# Nanobody mutants against ester cyclase

Target, ester cyclase: MRSATSTALRVVARNLELYDTGNVAGADEVFAPDVIDHNPAGDAASGIDGMRALIAAVRDGFTGTQHRILFQQELPGGWVVLHWRMTGTHTGDAFGFAASGNPVDINGTDIIRVVDGEITEIHHVEELLKLTQQISSGAQSA

Starting nanobody, numbered sequentially along the chain: QVQLVESGGGLVQAGGSLRLSCAASGSISSFVRTGWYRQAPGKQRELVAAILRSGSTDYADSVKGRFTLSRDNAKNTVYLQMNSLKPEDTAVYYCNVRTNERYWGQGTQVTVSS

Structure prediction before any mutation:
Amino acid sequence: MRSATSTALRVVARNLELYDTGNVAGADEVFAPDVIDHNPAGDAASGIDGMRALIAAVRDGFTGTQHRILFQQELPGGWVVLHWRMTGTHTGDAFGFAASGNPVDINGTDIIRVVDGEITEIHHVEELLKLTQQISSGAQSA
Amino acid sequence: QVQLVESGGGLVQAGGSLRLSCAASGSISSFVRTGWYRQAPGKQRELVAAILRSGSTDYADSVKGRFTLSRDNAKNTVYLQMNSLKPEDTAVYYCNVRTNERYWGQGTQVTVSS
């Protein structure tokens, strides 16, 4: 039985903690400055600034976020595949919807490369259609 | 620009100890990540131990409990205390700091004989 987690898996876990705590400044400890986000949001900045903006957007739209890893596998070359579940509450503007107070519960998948203790590339998809259905459900006009 | 000077490597019998030092030079306002990596012949470079600006530490599974990273901020120096050394620890050890860029030392050889 392993008593410790590999460096790549620890970095992946640290990345999820940034979202769960809203720790934008902590991106420096997780991402290479020139990280490549292969699935950027809209017109997001390149590199680490794009990652900071994404963390901030989640912090601003949702509270009590908690990512739980459902599956992960380390692969050669510093690659990690992970599938996660995120729960939380829609408490701020997100995806064009004003805060609803609705719970959110979606899955996502990341494919991440870790080199020298930092994320250098990320592919990521989230159940965004399900998310928008959750945050718009039961919403009322002011 | 940061210059890094490693010292403390050498030849040691299995079970012995070594202490590596890495002194940083140049003007740096902060270090995001400071630590040690190693590369054995024919293998990829791997993290040995690092300390992050937040105070979090990372250790490779193979060295956990045997190696201890420490930092003297006044001297801008990081240390790696290596106890209970094994032949598998034989490698070139590199000091690394990360600011807005990555800086590497020239490396110091550690050889552990059985």

The structures and binding effects here are a prediction model's estimates, and none was measured.

## The CDR loops

The first mutant had proline in place of Ser56, a CDR2 residue with no consistent contact with the target. It was predicted to bind more tightly and became the parent sequence. Pro56 only grazed the target's Arg14, so the gain may have come from the proline ring stiffening the loop.

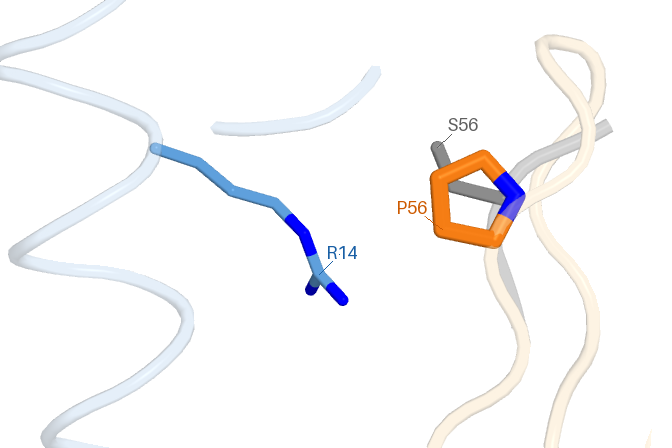
Proline (orange) in place of Ser56 (gray), with the target's Arg14 (blue). In every panel, a dashed line is a polar contact in that particular model; some don't hold up in repeat predictions, and the text doesn't count them.

In CDR3, histidine was tried in place of Arg102, which formed salt bridges with the target's Asp116 and Glu118 and hydrogen-bonded to the backbone of its Val115. The calculation was neutral, and the parent sequence stayed as it was. His102 lay against Glu118 and hydrogen-bonded to it, while the nanobody's Arg33 lost contact with the target's Glu29 and Glu118. Arginine's charge was apparently dispensable here.

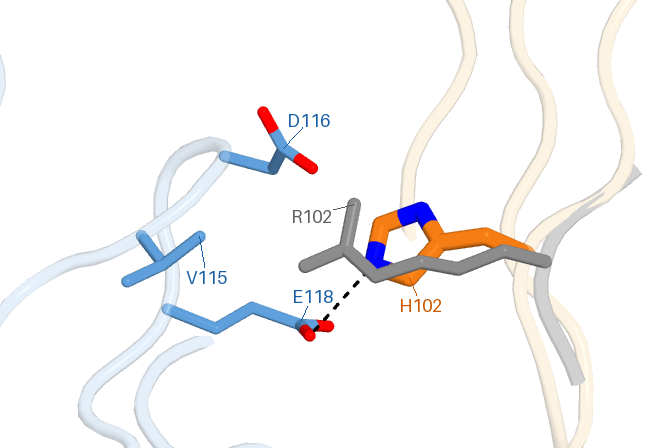
Histidine in place of Arg102, with the target's Val115, Asp116 and Glu118.

Serine in place of Val32 changed a CDR1 residue that rested against the target's Asp28 and Glu29. This mutant was much more likely to bind, by the model, and became the parent sequence. Ser32 hydrogen-bonded to the backbone of Asp28, and a small hydroxyl probably suited this acidic surface better than a hydrophobic branch. Other contacts shifted too: the nanobody's Arg33 and Leu47 gained hydrogen bonds to the target's Asp116, while its Tyr37 lost one.

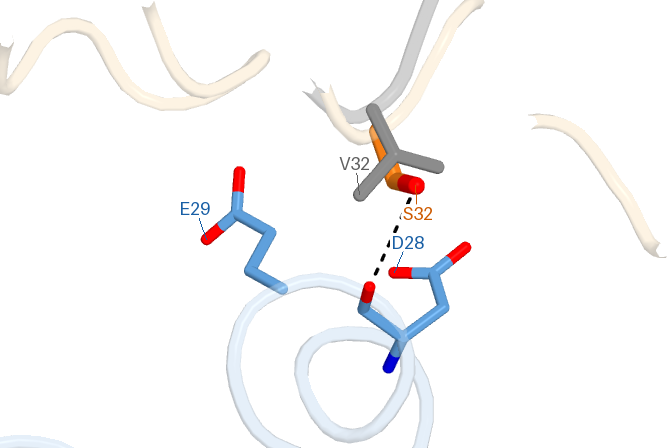
Serine in place of Val32, with the target's Asp28 and Glu29.

## Around the target's Asp28 and Glu29

The next mutant carried valine in place of Arg53 in CDR2. The arginine made a salt bridge with the target's Asp28 and hydrogen bonds to the backbone of Ala25 and, through its own backbone, to Glu29. Valine was expected to reduce affinity greatly and was dropped. It only brushed Glu29, and the nanobody's Leu52 and Asp58 lost their hold on the target's Arg14. A short, uncharged side chain presumably could not anchor the loop to this acidic helix.

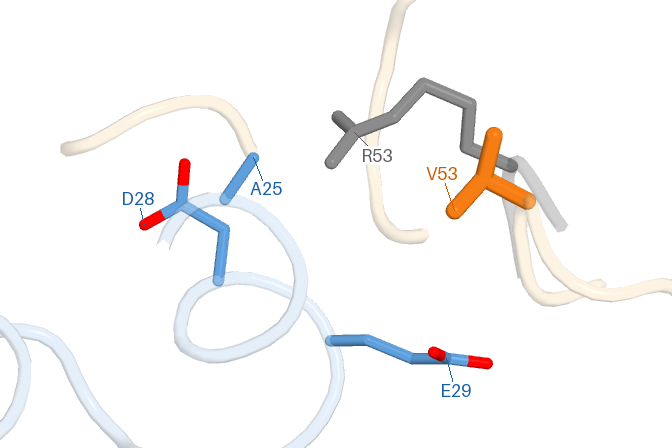
Valine in place of Arg53, with the target's Ala25, Asp28 and Glu29.

One position earlier, glutamate was put in place of Leu52, which nestled against the target's Arg14 and Glu29. The calculation strongly disfavored it, and leucine stayed. The model could not place this mutant reliably on the target. Although glutamate might have paired with Arg14, the likely cost was a negative charge beside Glu29 and the loss of leucine's nonpolar packing.

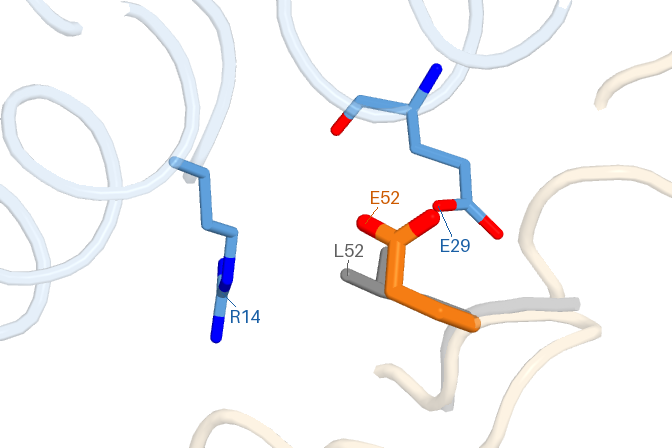
Glutamate in place of Leu52, overlaid on the parent's pose, with the target's Arg14 and Glu29.

Back in CDR1, asparagine in place of Ser32 replaced the residue hydrogen-bonded to the backbone of the target's Asp28. This mutant was predicted to bind much more weakly and was set aside. Asn32 still touched Asp28 but lacked the hydrogen bond, and the nanobody's Arg33 lost its links to the target's Gly117 and Glu118, though some framework contacts returned. Taken with valine, this suggested that the site needed serine's small size as well as its polarity.

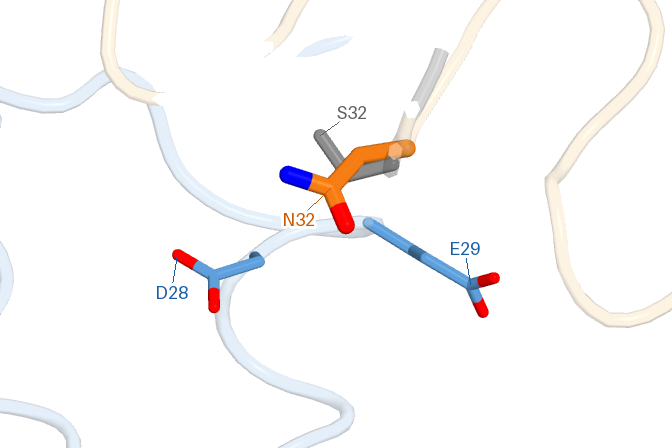
Asparagine in place of Ser32, with the target's Asp28 and Glu29.

## CDR3 near the target's Pro33

Isoleucine was tried in place of Asn100, which made only glancing contact with the target's Pro33. The mutation was computed to be very unfavorable and was not kept. Ile100 was just as peripheral, yet the nanobody's Leu52 and Asp58, in CDR2, lost contact with the target's Arg14. The contacts at position 100 did not explain so large an effect.

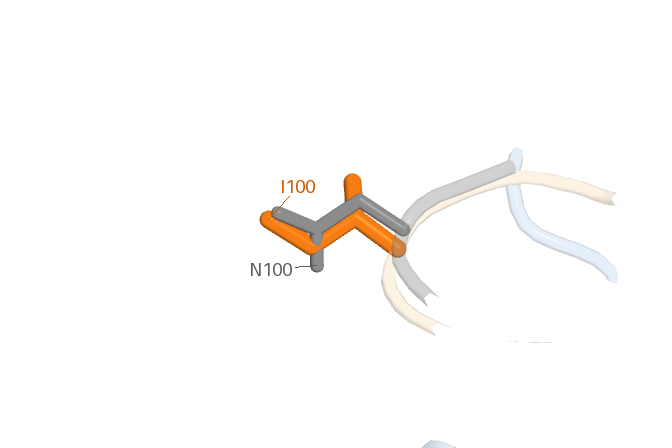
Isoleucine in place of Asn100, with no target residue near enough to show.

Alanine in place of Arg98 shortened a side chain that lay against the target's Asp28 and Pro33, hydrogen-bonded to the backbone of Asp28 and Phe31, and formed a salt bridge with Glu118. By the model, this mutant was far less likely to bind, so arginine remained. Ala98 made no lasting contact, and a new hydrogen bond from the nanobody's Asn100 to the target's Arg52 did not compensate. Arginine's length and charged tip probably let it tie these parts of the target together.

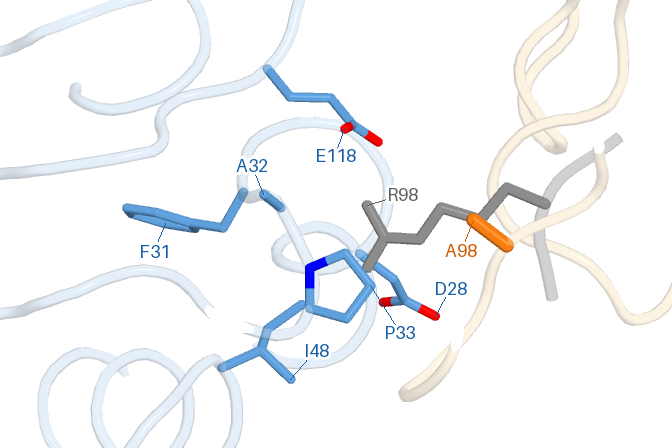
Alanine in place of Arg98, with target residues including Asp28, Phe31, Pro33 and Glu118.

Another mutant had tyrosine in place of Asn100, the residue at the edge of the target's Pro33. It was strongly disfavored by the calculation and was discarded. Tyr100 also only skimmed Pro33, so the contacts again gave no explanation. Asparagine may have supported a CDR3 shape that neither isoleucine nor tyrosine could.

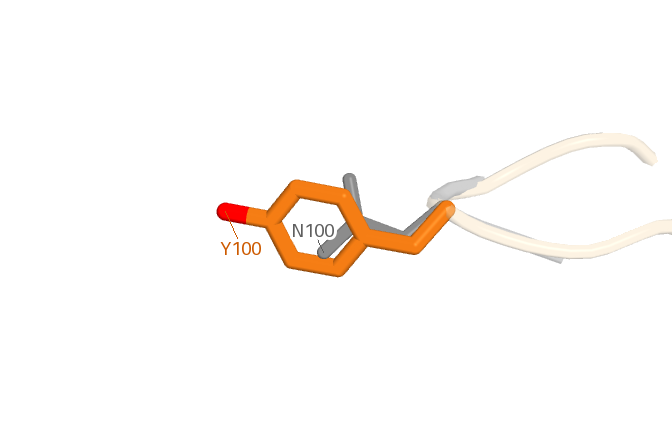
Tyrosine in place of Asn100, with no target residue close enough to draw.

## CDR2 at the target's Glu29

Leucine was put in place of Ser54, which hydrogen-bonded to the target's Glu29 through both its backbone and its hydroxyl. Much weaker binding was predicted, and serine was retained. No dependable model of the complex emerged. Leucine had no hydroxyl to offer the carboxylate and may also have crowded it.

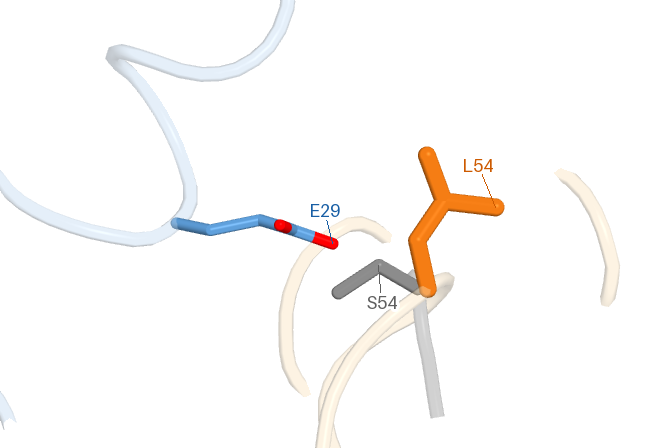
Leucine in place of Ser54, overlaid on the parent's pose, with the target's Glu29.

Arginine in place of Ser54 put a positive charge where the serine had bonded to the target's Glu29. This mutation was expected to reduce affinity sharply and was rejected. The binding orientation was again uncertain. Opposite charge was evidently not enough, perhaps because only a short side chain could meet Glu29 at such close range.

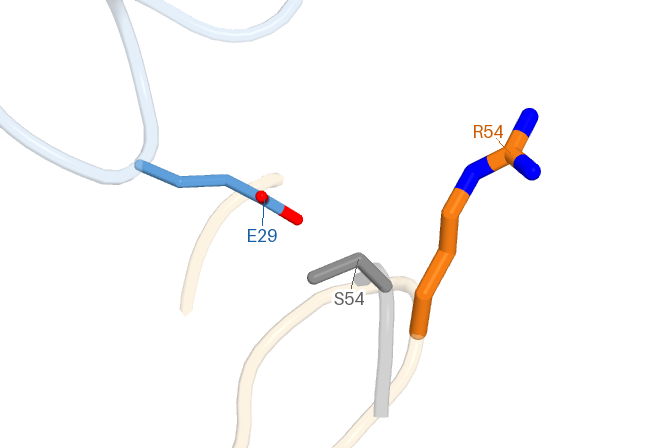
Arginine in place of Ser54, overlaid on the parent's pose, with the target's Glu29.

## Around the target's Glu118

Leucine in place of Arg98 changed the CDR3 residue that linked the target's Asp28, Phe31, Pro33 and Glu118. It was computed to be highly unfavorable, and the parent sequence was unchanged. Leu98 kept only the packing against Pro33, and several CDR2 contacts also disappeared. As with alanine, the missing hydrogen bonds and salt bridge were the likely cause, and nonpolar bulk did not replace them.

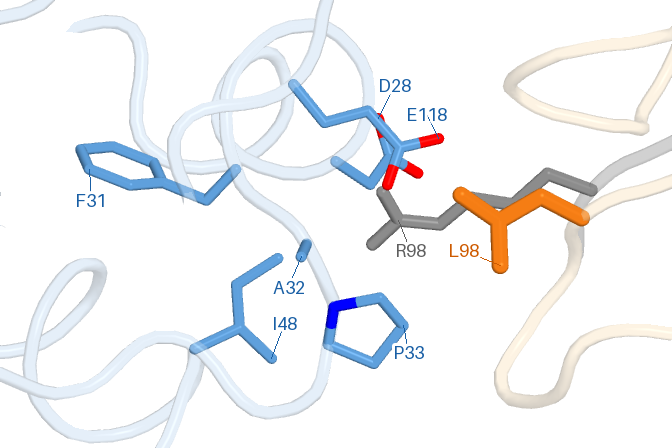
Leucine in place of Arg98, with target residues including Asp28, Phe31, Pro33 and Glu118.

Histidine in place of Arg102 was then tried on the parent sequence containing Ser32, where the arginine's only steady contact was a salt bridge with the target's Glu118. This time the mutant was predicted to bind more tightly, and it became the parent sequence. His102 hydrogen-bonded to Glu118 and set its ring against the target's Pro33, although the nanobody's Arg33 lost some packing against Gly117. The two parents differed only at position 32. With serine there, Arg102 had fewer contacts to give up and histidine reached Pro33, which may explain why a neutral mutation became favorable.

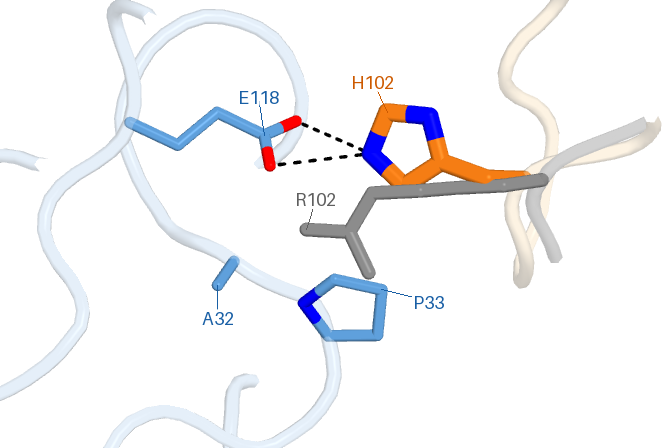
Histidine in place of Arg102, with the target's Ala32, Pro33 and Glu118.

In CDR1, isoleucine was tried in place of Arg33, which formed a salt bridge with the target's Glu118 and hydrogen-bonded to the backbone of Asp116 and Gly117. The model rated this mutant far less likely to bind, and it was not carried forward. Its position on the target could not be predicted with confidence. A nonpolar side chain presumably left the carboxylate and backbone carbonyls without a partner.

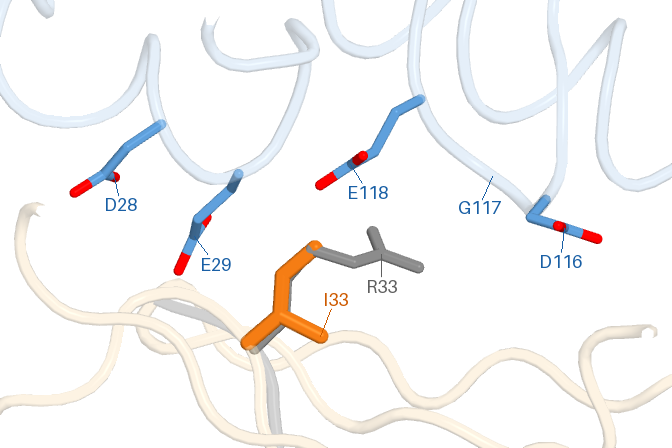
Isoleucine in place of Arg33, overlaid on the parent's pose, with target residues including Asp116, Gly117 and Glu118.

## Position 54 of CDR2

Aspartate in place of Ser54 exchanged the hydroxyl bonded to the target's Glu29 for a carboxylate. The calculation strongly disfavored it, and serine stayed. Asp54 kept the backbone hydrogen bond but brought its negative charge close to Glu29, and the nanobody's Leu52 and Thr57 lost their contacts. Repulsion probably contributed. Like leucine and arginine, aspartate also lacked serine's compact hydrogen-bond donor.

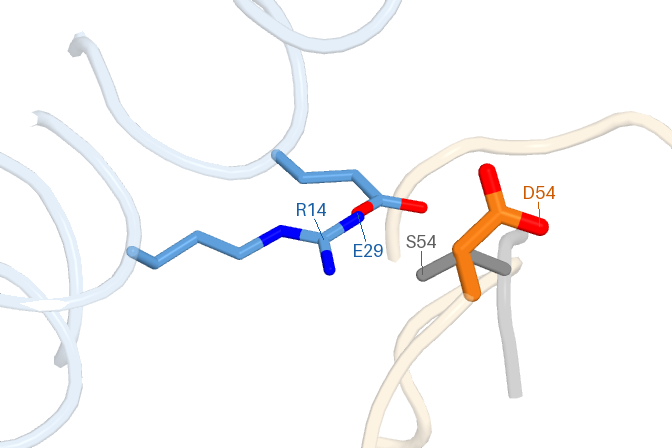
Aspartate in place of Ser54, with the target's Arg14 and Glu29.

## The overall interface

The best design combined serine in place of Val32, proline in place of Ser56 and histidine in place of Arg102. It was predicted to bind much more tightly than the starting nanobody, with a confidently modelled interface.

Final sequence: QVQLVESGGGLVQAGGSLRLSCAASGSISSFSRTGWYRQAPGKQRELVAAILRSGPTDYADSVKGRFTLSRDNAKNTVYLQMNSLKPEDTAVYYCNVRTNEHYWGQGTQVTVSS

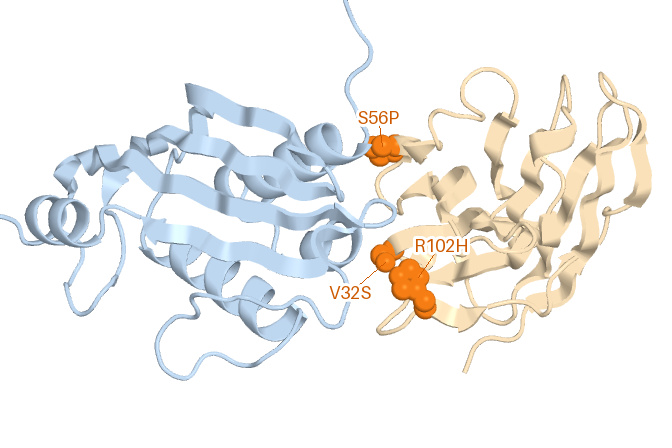
The final complex, with the target in pale blue, the nanobody in pale orange and the mutated side chains as orange spheres.

The predictions favored a binder that supplied positive charge and hydrogen-bond donors to the target's acidic residues and exposed backbone. Arginines at binder positions 33, 53 and 98 carried much of this, with Arg53 pairing with Asp28 and the other two with Glu118. Close to Asp28 and Glu29, small serines were preferred at positions 32 and 54.

The model also favored Leu52 against the target's Arg14 and Glu29, proline at 56, asparagine at 100 and, alongside Ser32, histidine at 102. The binder's Asp58 paired with the target's Arg10 and Arg14, and its framework Tyr37 and Leu47 met Asp116, but these positions were never mutated.

The predictions argued against nonpolar replacements for the three arginines, anything larger than serine at 32 or 54, acidic side chains beside the target's Glu29, and bulky hydrophobic residues at 100.